Researcher: A lone tryptophan sits among charged side chains on a helical face of this target, a MerR-like DNA binding protein from Chitinophagaceae. The binder is an antibody Fv, numbered sequentially along each chain.

Target: MPAELITVSEYCIHYHTDRAFIDALEQNGLITLTLVEEERFIPYDQLEELEWYSRLHRDLELNLEGIDVVRNLLQKIKSMQDHIRELEARLTQLRY

Starting design: VH: EVQLQQSGTVLARPGTSVKMSCKASGYIFTNFDMHWVKQRPGQGLEWIGSINPKSGYTNYKQKFKGKAKLTAVTSASTAYMEVNSLTNEDSAVYYCTRDGFGLTIAYWGQGTLVTVSA VL: DIQMTQTTSSLSASLGDRVTIGCRASQDVLFLLNWYQQKPDGAVRLLIYYASLLQSGVPSRFSGSGSGTHFSLTISNLEQEDIGTYFCHQDVSDPDTFGSGTKLEIK

A model of the two together, with the target as the first chain:
Amino acid sequence: MPAELITVSEYCIHYHTDRAFIDALEQNGLITLTLVEEERFIPYDQLEELEWYSRLHRDLELNLEGIDVVRNLLQKIKSMQDHIRELEARLTQLRY
Amino acid sequence: EVQLQQSGTVLARPGTSVKMSCKASGYIFTNFDMHWVKQRPGQGLEWIGSINPKSGYTNYKQKFKGKAKLTAVTSASTAYMEVNSLTNEDSAVYYCTRDGFGLTIAYWGQGTLVTVSA
Amino acid sequence: DIQMTQTTSSLSASLGDRVTIGCRASQDVLFLLNWYQQKPDGAVRLLIYYASLLQSGVPSRFSGSGSGTHFSLTISNLEQEDIGTYFCHQDVSDPDTFGSGTKLEIK
Repeated sequence: MPAELITVSEYCIHYHTDRAFIDALEQNGLITLTLVEEERFIPYDQLEELEWYSRLHRDLELNLEGIDVVRNLLQKIKSMQDHIRELEARLTQLRY
Repeated sequence: EVQLQQSGTVLARPGTSVKMSCKASGYIFTNFDMHWVKQRPGQGLEWIGSINPKSGYTNYKQKFKGKAKLTAVTSASTAYMEVNSLTNEDSAVYYCTRDGFGLTIAYWGQGTLVTVSA
Repeated sequence: DIQMTQTTSSLSASLGDRVTIGCRASQDVLFLLNWYQQKPDGAVRLLIYYASLLQSGVPSRFSGSGSGTHFSLTISNLEQEDIGTYFCHQDVSDPDTFGSGTKLEIK
């Protein structure tokens, strides 16, 4: 199945989002845009993540640095939770 | 968009097993964990466990270890849950759910009703 | 395990009313408190995450507030489609746990 795409311009119009915010996210490596000819596209598999960043920015008033910190901290928390779950499963097996 | 289509209602006898499915679409299946939730009639929601479809790693709430088995077939974008040794206590609606960004339960399937009766 | 308590098991309210549903956690869950709506047909959806952020596609008449151990979900200008059961949920500590639910009926 080919990946679906939306132009940055179309996204900004439909979702009422500042293009400068999208550009800043890309510059800081939080999203990756696809260049086709001279047009920049947002892959559909990144739209959910982009909406999440927009909520953090708009509703929690985080700047891009704050968004990046939150993203990394939540990823670390999930990794630690997954590791704890794995260790607990191994401990259960050792008792049997 | 994100869709989780679950398999249909099951009528089962005590002591048997049921395997239900959850077909995912609208996202890259291997990028997100799948969670399962149980709801007995007239009761609240109870987390069962999760599977990472890329690695195959599973996590279970203690009471469901050995009772539920989570698997995934990445080529079919489908997660499965098998519940064994069915009793009346296993009669419930079972939901598959997909995690999100910083939360474990963001999207829900429509649920699979399992009824266990003699 | 973190216990999530919704002391009100059912509410009856009129169209246009403002309704508030409470949730209490037995331990600090920070802002990692989510709200879900279960329709009468069994369909469930996320309404609010991180205590106060509105999920995409959810009407703005829904709002969430609180942090730590006390949280609330508010529905302003109640509509017929808001009939259902509302669950709070924490995902800061394993296992994930849900409140017992608050059933909302319209008289």

Modeller: All structures and effects here are computed, not measured, with each verdict resting on how a structure predictor rates the interface. The tryptophan is target W52. At the start, heavy F101 lies against it and light Y50 hydrogen-bonds to it. Heavy R98, heavy D33 and light D94 form salt bridges with target E48, K78 and R85, respectively. Each design is compared with the incumbent, the best so far.

Researcher: What do heavy N52R, light L53S and light S56F do together?

Modeller: They are predicted to be very harmful. In CDR-L2, light L53 lies against target D59 and L60, while the other positions contribute little contact. The variant has no reliable pose, so the cause is unclear.

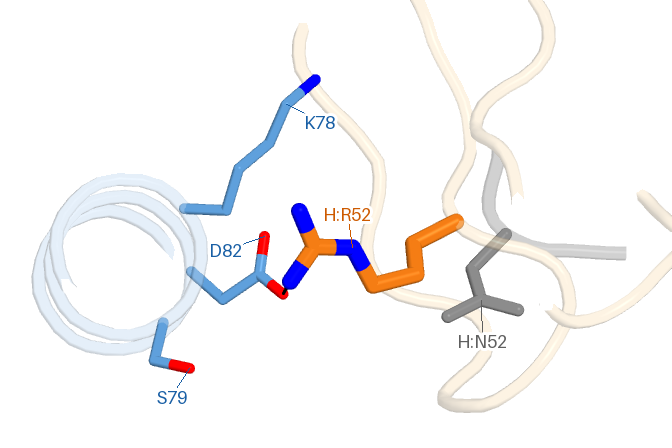
Heavy N52R near target K78, S79 and D82, with the old side chain gray, the new one orange and target residues blue. In every panel, a dashed line is a polar contact in that particular model; the text follows the consensus of the predictions, so the two can differ.

Researcher: And light Q55M alone?

Modeller: That is predicted to be harmful. Both glutamine and methionine only graze target R55, and heavy L103 even gains packing on target L74 and I77. The contacts don't explain the loss.

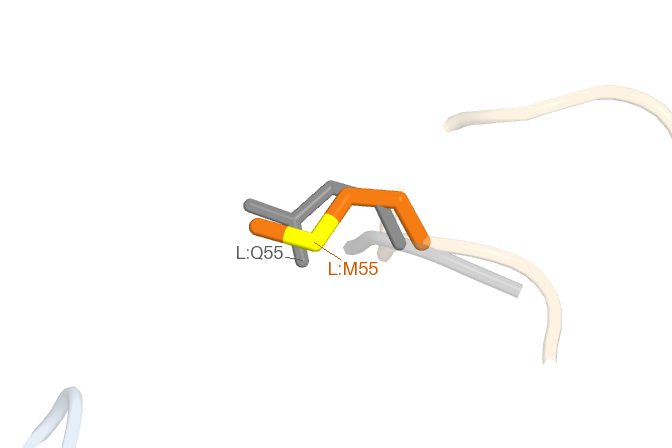
Light Q55M, with no target residue near enough to draw.

Researcher: What about light D94E, in CDR-L3?

Modeller: It is predicted to be harmless, though no gain, so the incumbent stays. The longer acid keeps the salt bridge with target R85, which seems to accept either reach.

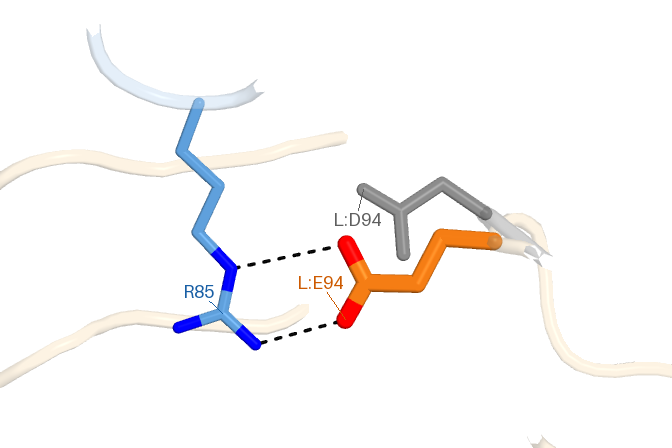
Light D94E beside target R85.

Researcher: How about heavy D99H with light Y49F and Y50R?

Modeller: The set is predicted to be severely harmful. No dependable pose emerges. The first two positions only brush the target, but light Y50 bonds to target W52 and rests on L56. A charged arginine may suit that greasy patch poorly, though it isn't tested alone.

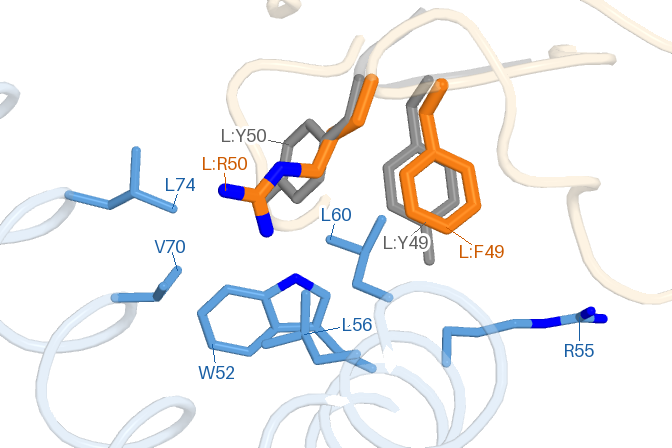
Light Y50R and Y49F laid onto the earlier pose, near target W52, R55, L56 and L60.

Researcher: Heavy F32L and D99A, plus light D96R?

Modeller: Harmful, by prediction. The heavy mutations lose faint contacts with target E48 and K78. Light R96 reaches target Q81 with a new hydrogen bond, but brings positive charge close to target R85, and repulsion may outweigh the bond.

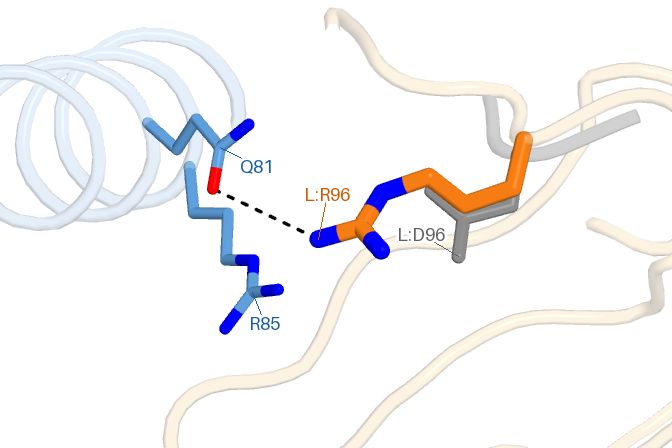
Light D96R with target Q81 and R85.

Researcher: What happens with heavy S50N, heavy G102R and light L54F?

Modeller: This design is also predicted to be harmful. Heavy R102 in CDR-H3 leans on target W52, where glycine only skimmed target L74. Heavy position 50 still grazes target R85, and light 54 keeps its backbone bond to target R55. The contacts reveal no culprit.

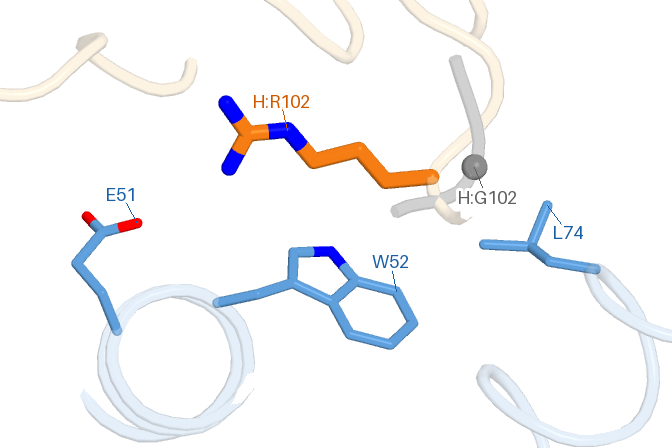
Heavy G102R near target E51, W52 and L74.

Researcher: Take heavy I28T and L103P with light D94L.

Modeller: The combination is predicted to be harmful. Light L94 lies against target Q81 and R85 but cannot form the salt bridge. Contacts at the heavy positions stay faint or absent, although proline could distort CDR-H3. Either effect might contribute.

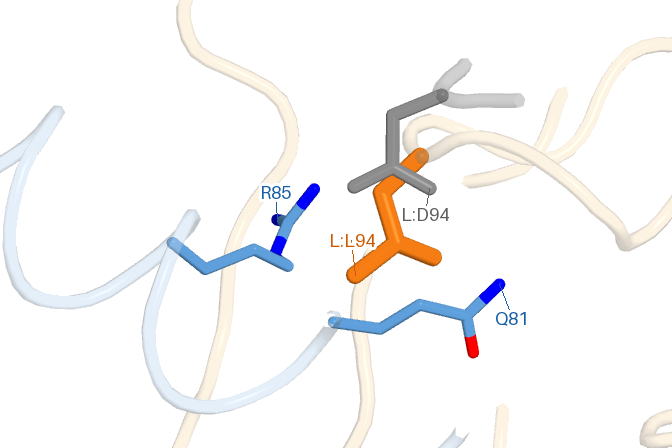
Light D94L beside target Q81 and R85.

Researcher: And heavy F32L with light L53I and V92F?

Modeller: Together they are predicted to be harmful. Light I53 keeps leucine's contacts with target D59 and L60 and adds R55. Light F92 finds no steady partner, and heavy L32 again loses touch with target E48. Both designs carrying F32L fall behind, but neither isolates it.

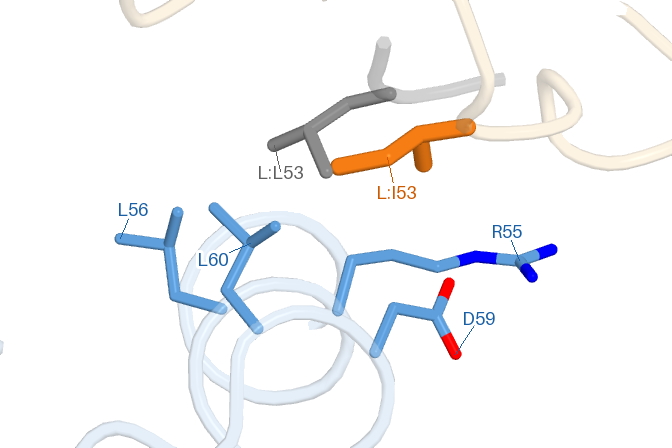
Light L53I among target R55, L56, D59 and L60.

Researcher: What of heavy I28N, light V92T and light D94Q?

Modeller: These are predicted to be harmless, leaving the incumbent in place. Heavy N28 drops a faint contact with target D45. Light Q94 trades the salt bridge for packing and a backbone hydrogen bond with target R85, while light T92 gains a backbone bond with target Q81. The bridge therefore looks replaceable.

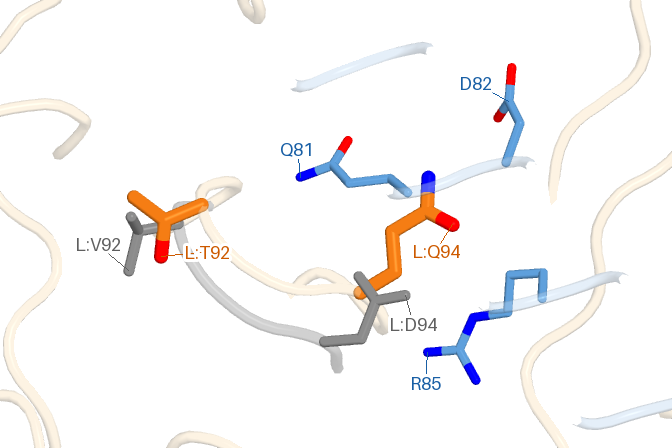
Light D94Q and V92T near target Q81, D82 and R85.

Researcher: Heavy Y107S with light Y50R and L53D?

Modeller: That is predicted to be extremely harmful. The pose becomes uncertain. Heavy Y107 loses the ring that rests on target E48, light Y50 loses its ring too, and light D53 would put an acid beside target D59. Each is a plausible cost.

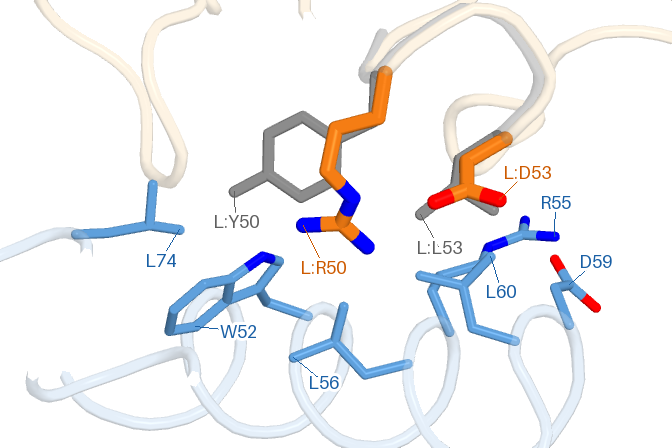
Light Y50R and L53D laid onto the earlier pose, near target W52, R55, D59 and L60.

Researcher: What does light L54G do by itself?

Modeller: It is predicted to be harmful. The backbone bond to target R55 survives, as it needs no side chain. Leucine may instead support the shape of CDR-L2, which glycine would loosen.

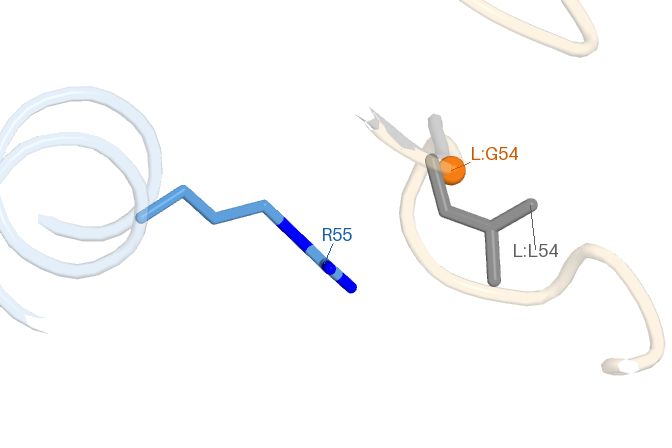
Light L54G beside target R55.

Researcher: How do heavy Y57F, heavy F101L and light Y50K fare?

Modeller: They are predicted to be highly harmful. No convincing pose remains. Heavy Y57 only brushes target E86, but the other mutations remove both rings contacting target W52. Every design putting a positive charge at light 50 loses its pose, though always alongside other mutations.

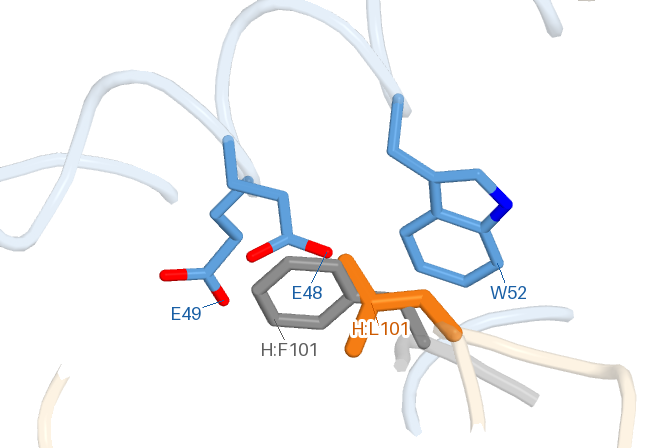
Heavy F101L with target E48, E49 and W52.

Researcher: And light Q55W?

Modeller: Even alone, it is predicted to be very harmful. Glutamine hardly reaches target R55, yet tryptophan leaves no trustworthy pose. Given the methionine result, this position may need a polar side chain of modest size.

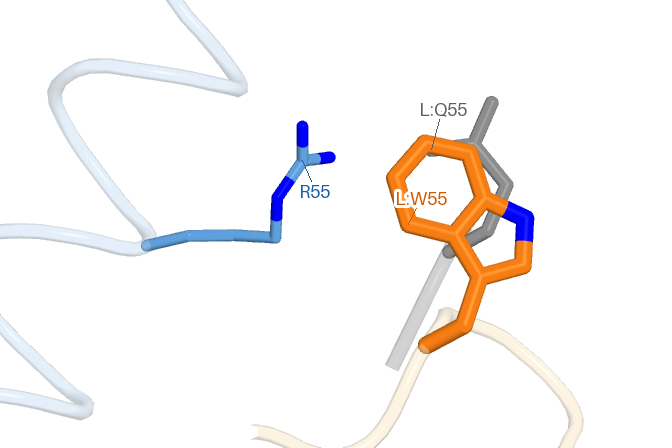
Light Q55W near target R55.

Researcher: What about heavy N52R with light Y49E and S56F?

Modeller: This trio is predicted to be helpful and becomes the incumbent. In CDR-H2, where asparagine had no steady partner, heavy R52 forms a salt bridge with target D82 and hydrogen-bonds to Q81 and the K78 backbone. Light E49, in the framework, turns a glancing contact with target R55 into a salt bridge. Light F56 covers target Y15 and E51, where serine offered little surface. These gains apparently outweigh losing the heavy D33 bridge to target K78 and the light Y50 bond to target W52. Since N52R and S56F also appear in the first design, their company evidently matters.

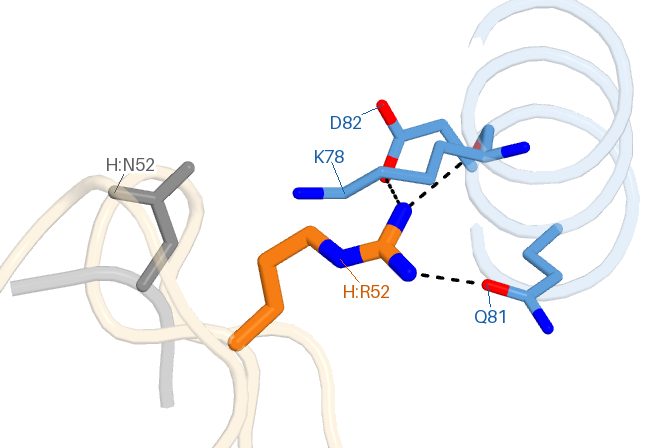
Heavy N52R with target K78, Q81 and D82.

Researcher: On that background, heavy I28K, S55N and G102D?

Modeller: They are predicted to be helpful, and all carry forward. Heavy N55 hydrogen-bonds to target D82, which serine only grazed. Heavy position 28 still has no steady contact, and heavy 102 still skims target W52 and L74. The new bond is a plausible reason, but the credit can't be separated.

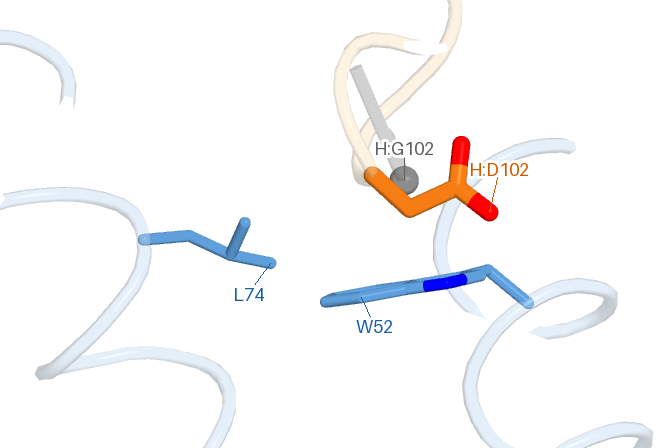
Heavy G102D near target W52 and L74.

Researcher: And heavy Y57R and F101L with light L54H?

Modeller: The design is predicted to be strongly harmful. Heavy R57 forms a salt bridge with target E86 but gives up tyrosine's packing across D82, R85 and E86, and neighbouring heavy R52 and N55 lose hydrogen bonds. Heavy L101 keeps phenylalanine's partners, target E48, E49 and W52, while light H54 loses the backbone bond to target R55. The new bridge seems poor compensation.

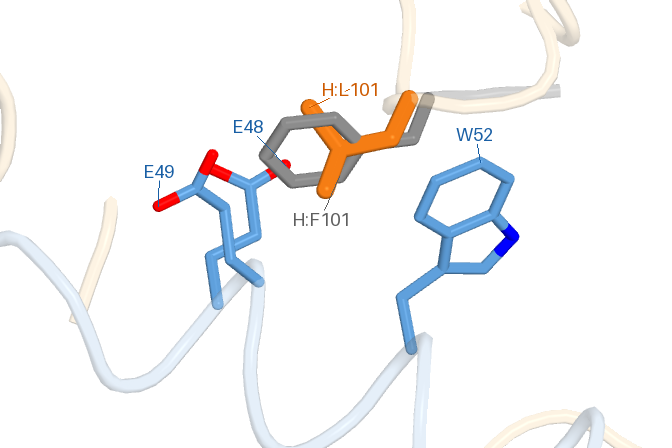
Heavy F101L against target E48, E49 and W52.

Researcher: What does light L53S do alone?

Modeller: It is predicted to be helpful and joins the incumbent. Leucine merely rested on target R55, D59 and L60, whereas serine hydrogen-bonds to R55 and D59. Light Y50 regains its bond to target W52 and settles on L56 and L60. A small hydroxyl probably suits these charged neighbours and leaves the tyrosine room. The same mutation is part of the first design, so a poor combination need not condemn its members.

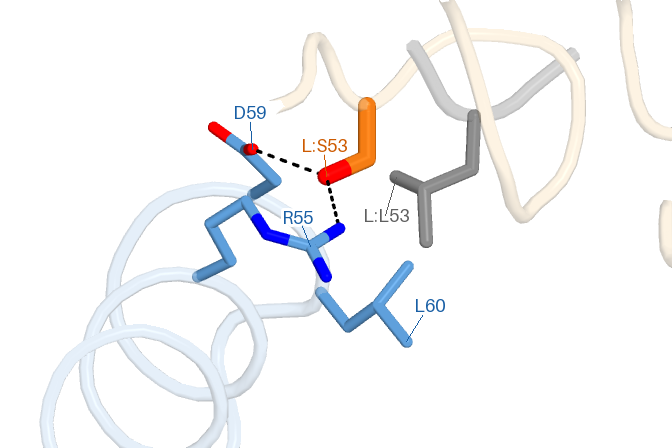
Light L53S with target R55, D59 and L60.

Researcher: What about heavy R52N and Y57I with light F56S?

Modeller: That is predicted to be harmful. Heavy N52 bonds to target D82 but lacks arginine's charge and reach, and heavy I57 no longer covers target E86. Light S56 bonds to target E51, giving up phenylalanine's broad contact from Y15 to R58. The results suggest those larger side chains matter, at least collectively.

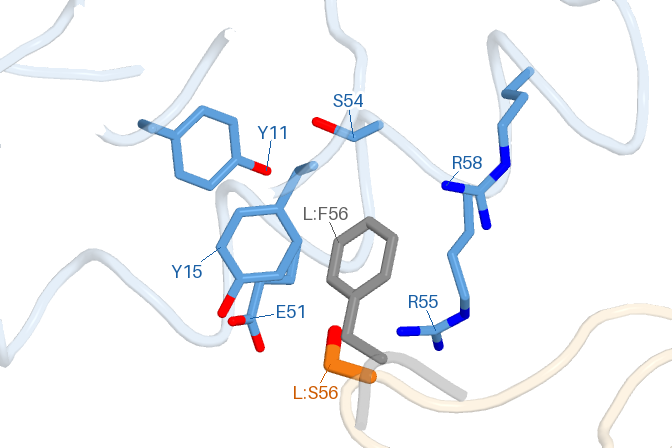
Light F56S near target Y15, E51, S54, R55 and R58.

Researcher: Which design is best overall?

Modeller: The one carrying heavy I28K, N52R, S55N and G102D with light Y49E, L53S and S56F. It is predicted to be far better than the start, with a confidently modelled interface.

Final design: VH: EVQLQQSGTVLARPGTSVKMSCKASGYKFTNFDMHWVKQRPGQGLEWIGSIRPKNGYTNYKQKFKGKAKLTAVTSASTAYMEVNSLTNEDSAVYYCTRDGFDLTIAYWGQGTLVTVSA VL: DIQMTQTTSSLSASLGDRVTIGCRASQDVLFLLNWYQQKPDGAVRLLIEYASSLQFGVPSRFSGSGSGTHFSLTISNLEQEDIGTYFCHQDVSDPDTFGSGTKLEIK

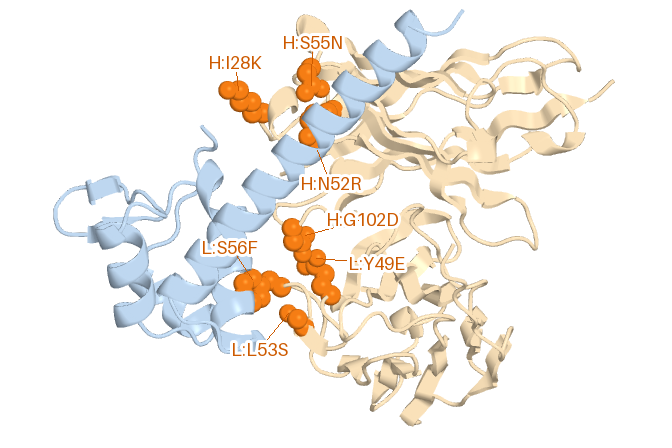
The whole final complex, with the target pale blue, the binder pale orange and side chains differing from the start as orange spheres.

Researcher: So what does this target want from a binder?

Modeller: The predictions favor aromatic rings around target W52, at heavy 101 and light 50, with heavy L103 against the L74 and I77 patch. Around target D82 they favor arginine at heavy 52, asparagine at heavy 55 and tyrosine at heavy 57, with heavy N59 bonding to target R85. Heavy R98 balances target E48. Target R55 suits an acid at light 49 and serine at light 53, with phenylalanine at light 56 spread over the adjoining surface. Light 94 tolerates glutamate or, in combination, glutamine.

They disfavor methionine or tryptophan at light 55 and glycine at light 54. Less certainly, because those mutations come only in groups, they argue against positive charge at light 50 or 96 and against shrinking heavy F32 or F101 to leucine.